Biochemist: The target is a bacterial DUF5615 domain-containing protein: MRLLSDENFNGNIVRGLFLRQPSLDLLRVQDVNLLHVDDPEILEWAAKNNRILLTHDRATMPDFAYERLFKNQKMSGMFVVSDRMSVRQAIDELLLIIEVTEQSEWDAKVLYLPLD

The starting nanobody, numbered sequentially along its chain, is: EVQLVESGGGVVQPGRSLRLSCAASGFTISSYGMHWVRQAPGKGLEWIGNIQRGGRKYYNPSLKSLVTISRDDSTNTLYLQMNSLRAEDTAIYYCAREIPERGVEHFGMEFLDYWGKGTLVTVSS

Predicted starting complex, target first:
Amino acid sequence: MRLLSDENFNGNIVRGLFLRQPSLDLLRVQDVNLLHVDDPEILEWAAKNNRILLTHDRATMPDFAYERLFKNQKMSGMFVVSDRMSVRQAIDELLLIIEVTEQSEWDAKVLYLPLD
Amino acid sequence: EVQLVESGGGVVQPGRSLRLSCAASGFTISSYGMHWVRQAPGKGLEWIGNIQRGGRKYYNPSLKSLVTISRDDSTNTLYLQMNSLRAEDTAIYYCAREIPERGVEHFGMEFLDYWGKGTLVTVSS
Repeated sequence: MRLLSDENFNGNIVRGLFLRQPSLDLLRVQDVNLLHVDDPEILEWAAKNNRILLTHDRATMPDFAYERLFKNQKMSGMFVVSDRMSVRQAIDELLLIIEVTEQSEWDAKVLYLPLD
Repeated sequence: EVQLVESGGGVVQPGRSLRLSCAASGFTISSYGMHWVRQAPGKGLEWIGNIQRGGRKYYNPSLKSLVTISRDDSTNTLYLQMNSLRAEDTAIYYCAREIPERGVEHFGMEFLDYWGKGTLVTVSS
């Protein structure tokens, strides 16, 4: 599964994911020169690179995802992780989803975590 | 048995407002994403907007200033308020239910599992 985390995504979650799954294909916007770009540009890049976006932004990021689909533009999926989740819970739930689902299942979808 | 029944359609003059209703039975409307879709004569389906389980709403940007979606959980009814109606708003209006998937909002009409039969709105001077 190919992922992209936004600038404000919790670095402890990213580090924990790599500790548990060293082969994980996760990029950060910092790694691809997307710092200080607007949310619509991040989503465009994610779509062009077939990456599911990891974000804590439940306020505006899903609205931009909807706007892409109205314009017949690809949206490769989004996982909205509550910033109230513990780092451990976020890692556990993300790894479960990565294990039990395929990349293409997330096209045009937004998943909100926690599941419970 | 899941049923969706739209009502409130009819002939209306341009510039007027109209509220459509969608009575749901066989499921609890607040447990699903609910959508409005329309089809003008000789055209394909056009998505209008939705209200998701948590109350979050999304609208087609071209219609956003003209429509409001709401839900009354006590009557299990979905509503579409349309304002400043124009001749191009003449269409069959459908309500539809989004497939349930835990924690997921779906972004496309391919994710709508049950549809009503529609209600015709004719905007004519």

Structural biologist: All structures and binding effects here are computed predictions, not measurements.

Biochemist: What does G103N do in CDR3?

Structural biologist: It is superior by the score and becomes the parent sequence. Asn103 keeps glycine's backbone hydrogen bond with target Tyr112, adds bonds to the backbone of Tyr112, Pro114 and Asp116, and rests against Leu115 and Asp116. Its amide seems well suited to this stretch of available backbone.

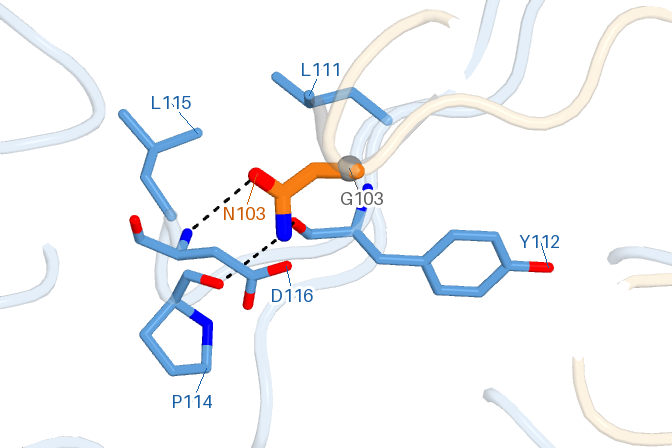
G103N near target Tyr112, Pro114 and Asp116, with the old side chain gray, the new one orange and target residues blue. Each close-up shows one of several predicted models, with close polar atoms joined by dashes; the text follows the consensus of the predictions, so the two can differ.

Biochemist: And F111A, also in CDR3?

Structural biologist: By the score, it is inferior. Phe111 lies against target Ala108 and Lys109, while alanine makes no lasting contact. Contacts also shift elsewhere, with the framework losing touch with target Phe70.

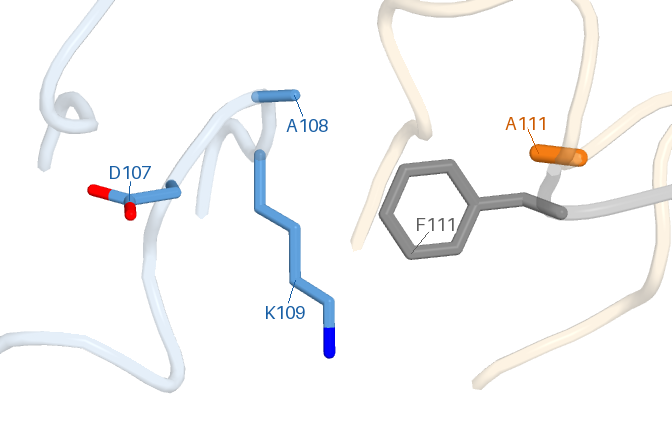
F111A beside target Ala108 and Lys109.

Biochemist: How about F107L in the same loop?

Structural biologist: This mutant is superior by the score and is carried forward. Leucine keeps the backbone bond to target Ala108 and the packing among Ala65, Tyr66, Ala108, Lys109 and Val110, trading Met75 for Leu69. It may fit this largely nonpolar pocket more comfortably than a ring.

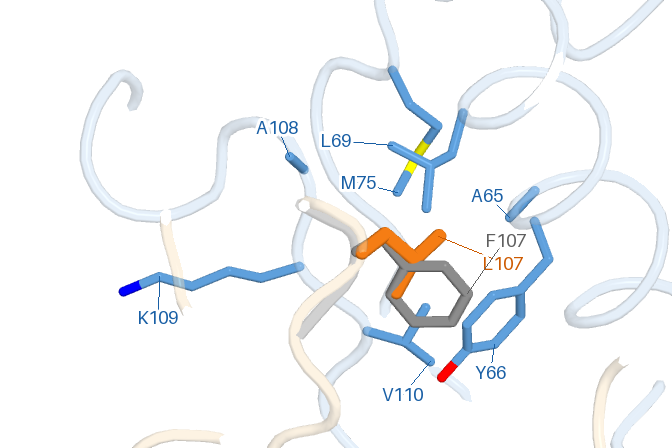
F107L among target Tyr66, Leu69, Met75 and Val110.

Biochemist: What happens with E105Y in CDR3?

Structural biologist: It is far inferior by the score. Tyrosine preserves the backbone pairing with target Val110 and the packing against Tyr112, but loses glutamate's hydrogen bonds to Tyr66 and Tyr112. Those two tyrosines probably favor a carboxylate partner.

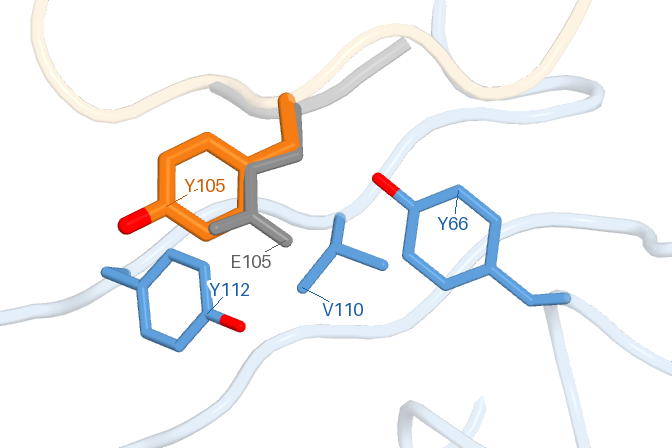
E105Y with target Tyr66, Val110 and Tyr112.

Biochemist: And G108V, further along?

Structural biologist: That is far inferior by the score. Glycine only grazes target Leu69. Valine meets target Ala108, but binder Phe111 loses that contact, and binder Val104 leaves target Trp106. The added bulk may distort the loop.

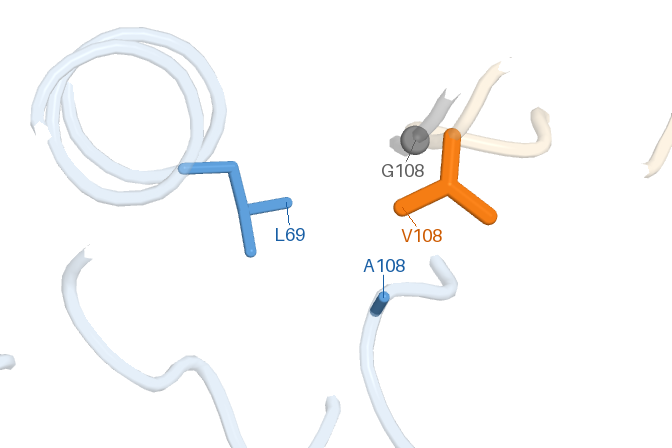
G108V near target Leu69 and Ala108.

Biochemist: What does L107D give?

Structural biologist: A mutant that is inferior by the score. Leucine's pocket contacts and backbone bond vanish, aspartate finds no stable partner, and the nanobody docks differently. Burying a charge there is probably too costly.

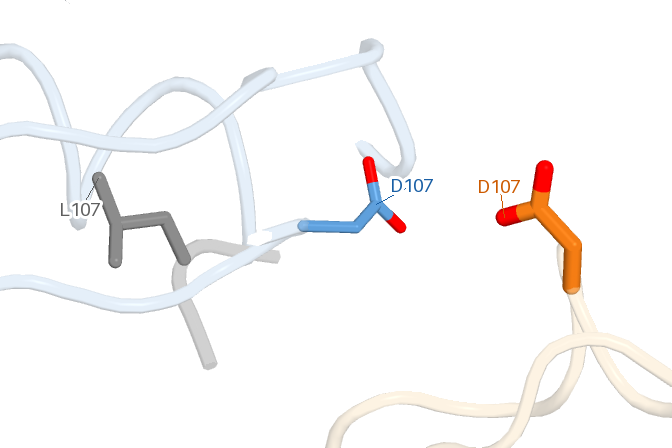
L107D near the target's Asp107, with the old binder overlaid on the new pose.

Biochemist: Moving to CDR2, what about K57T?

Structural biologist: It is about level by the score, so the parent sequence stays. Neither lysine nor threonine engages the target consistently.

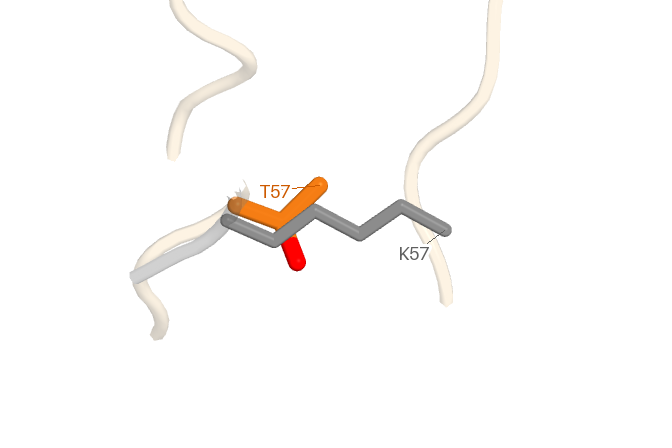
K57T, with no target residue close enough to draw.

Biochemist: Back in CDR3, how does L107I compare?

Structural biologist: The two are roughly equivalent by the score, and leucine stays. Isoleucine keeps the backbone bond and most pocket contacts, gaining target Met75 and losing Lys109. The pocket seems to accept either aliphatic shape.

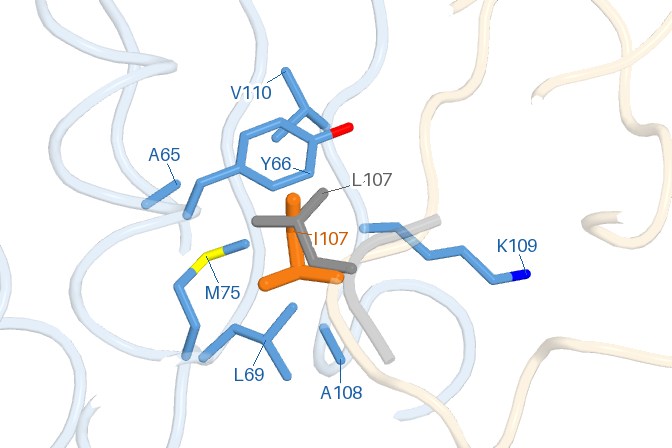
L107I among target Tyr66, Leu69, Met75 and Lys109.

Biochemist: And L107N?

Structural biologist: By the score, it is far inferior. Asparagine touches and hydrogen-bonds to target Tyr66 but gives up the rest of the pocket, including the backbone bond to Ala108. Since it is close to leucine in size, polarity is the likely problem.

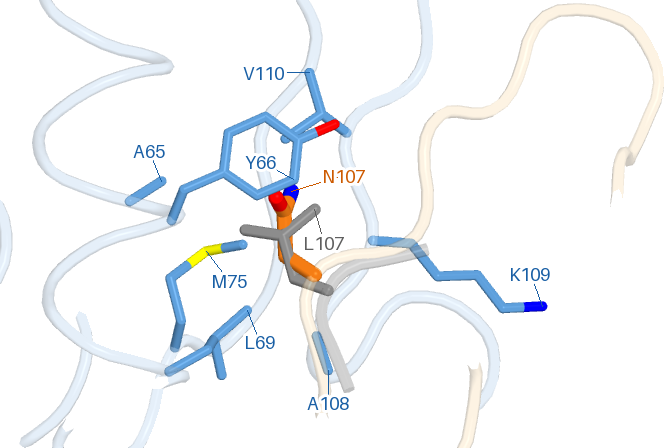
L107N with target Tyr66, Leu69 and Ala108.

Biochemist: What comes of F111M?

Structural biologist: It is far inferior by the score. Methionine fails to hold target Ala108 and Lys109, and other binder residues lose contacts with target Phe70 and Trp106. Together with alanine, this suggests the ring matters, though the contacts do not clearly explain why methionine costs so much.

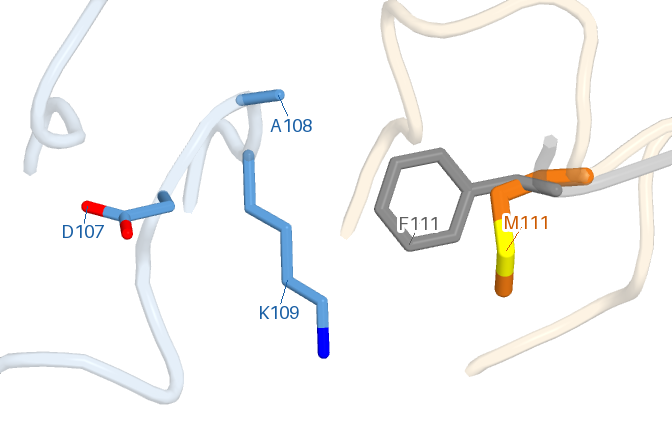
F111M beside target Ala108 and Lys109.

Biochemist: How does Y58F fare in CDR2?

Structural biologist: It is essentially tied by the score and is not kept. The ring still lies against target Asp63 and Tyr66, losing only Pro62, so the hydroxyl appears dispensable.

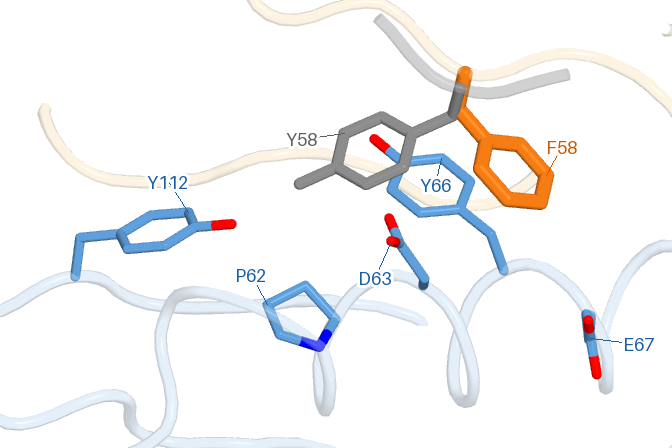
Y58F near target Pro62, Asp63 and Tyr66.

Biochemist: What about N103F in CDR3?

Structural biologist: This mutant is inferior by the score. Phenylalanine keeps the backbone pairing with target Tyr112 and touches Leu115 and Asp116, but cannot make asparagine's side-chain hydrogen bonds. Those bonds, more than bulk, probably explain asparagine's advantage.

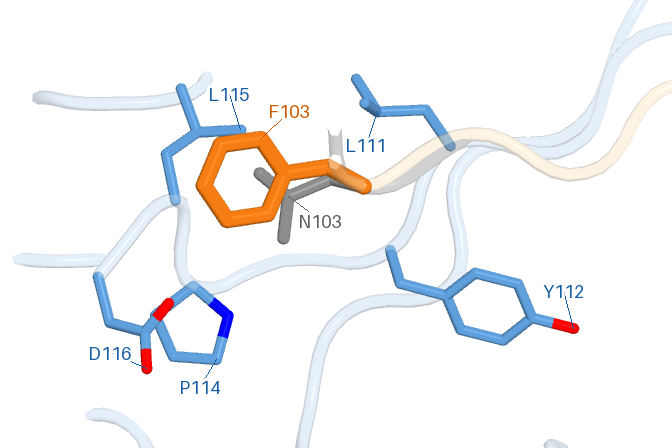
N103F with target Tyr112, Leu115 and Asp116.

Biochemist: And nearby, E101Y?

Structural biologist: It is far inferior by the score. Glu101 forms a salt bridge with target Lys109, whereas tyrosine finds no steady partner. Losing the charge pair is the likely cause.

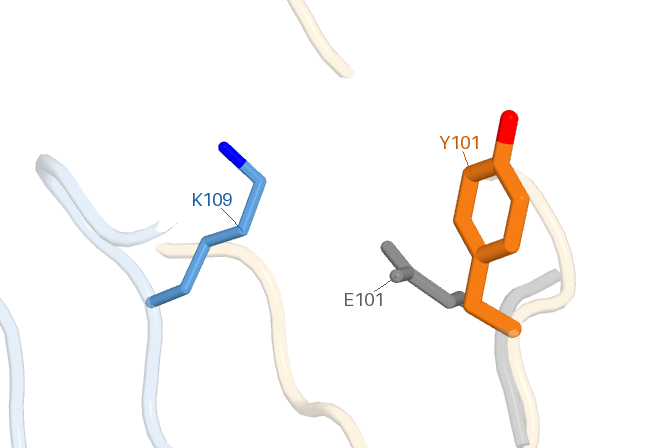
E101Y beside target Lys109.

Biochemist: What does N50P do in CDR2?

Structural biologist: It is far superior by the score and joins the parent sequence. Asparagine's hydrogen bond to target Tyr66 gives way to proline packing against that residue. Framework Trp47 gains contacts with target Leu69 and Phe70, and binder Arg56 adds a bond to the backbone of target Ala59. A rigid, nonpolar residue may help this face settle against the target's helix.

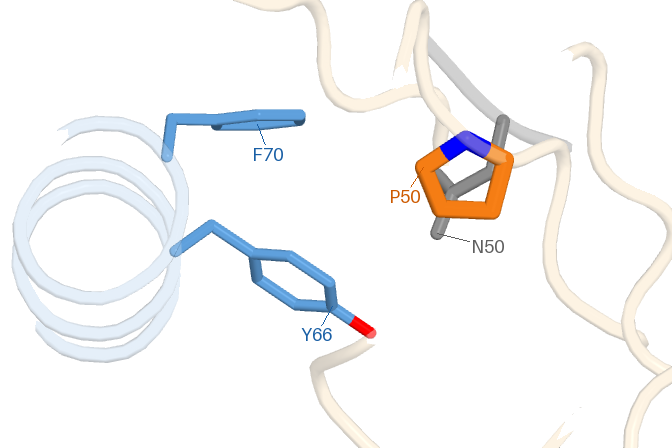
N50P near target Tyr66 and Phe70.

Biochemist: How about R102Y in CDR3?

Structural biologist: By the score, it is inferior. Arginine only brushes target Asp116, and tyrosine only brushes target Leu111, so the direct contacts explain little. Binder Phe111 does lose its contact with target Lys109, which may contribute.

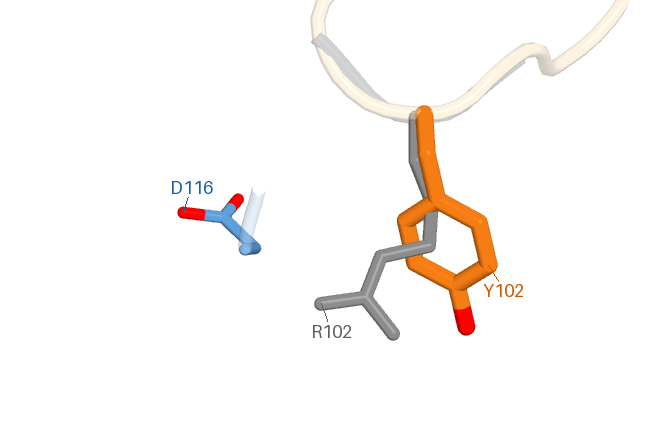
R102Y near target Asp116.

Biochemist: And Y59F in CDR2?

Structural biologist: It is about even by the score, leaving the parent sequence unchanged. Either ring merely skims target Phe70, so the hydroxyl seems to matter little.

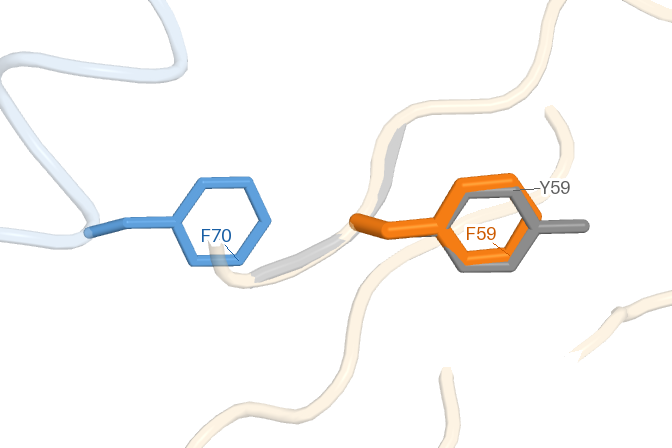
Y59F beside target Phe70.

Biochemist: Which design is best overall?

Structural biologist: G103N+F107L+N50P, which is far superior to the start by the score and has a confidently predicted interface: EVQLVESGGGVVQPGRSLRLSCAASGFTISSYGMHWVRQAPGKGLEWIGPIQRGGRKYYNPSLKSLVTISRDDSTNTLYLQMNSLRAEDTAIYYCAREIPERNVEHLGMEFLDYWGKGTLVTVSS

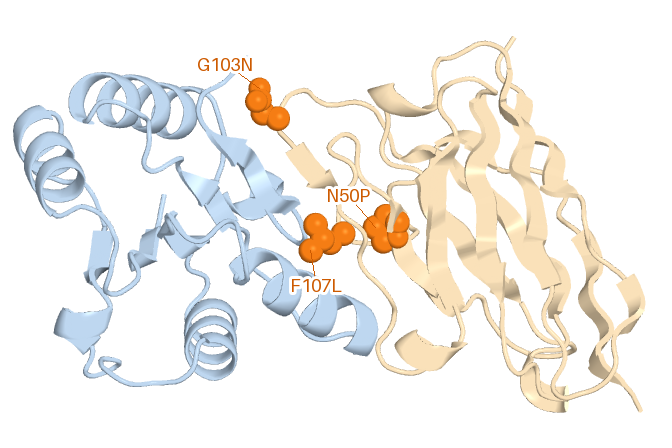
The final complex, with the target pale blue, the binder pale orange and the mutated side chains as orange spheres.

Biochemist: What does this target want from a binder?

Structural biologist: The predictions favor a CDR3 whose backbone pairs with target Ala108, Val110 and Tyr112. On that loop, they favor leucine or isoleucine at 107 for the pocket, asparagine at 103 for the target's C-terminal backbone, and phenylalanine at 111. They also favor glutamates at binder positions 101 and 105, the first facing target Lys109 and the second Tyr66 and Tyr112. Against the target helix bearing Tyr66, Leu69 and Phe70, they favor nonpolar packing from binder Pro50, Trp47 and an aromatic ring at 58.

The binder changes they disfavor are polar or charged residues at 107, bulk at Gly108, alanine or methionine at 111, and aromatic replacements at 101, 102, 103 or 105.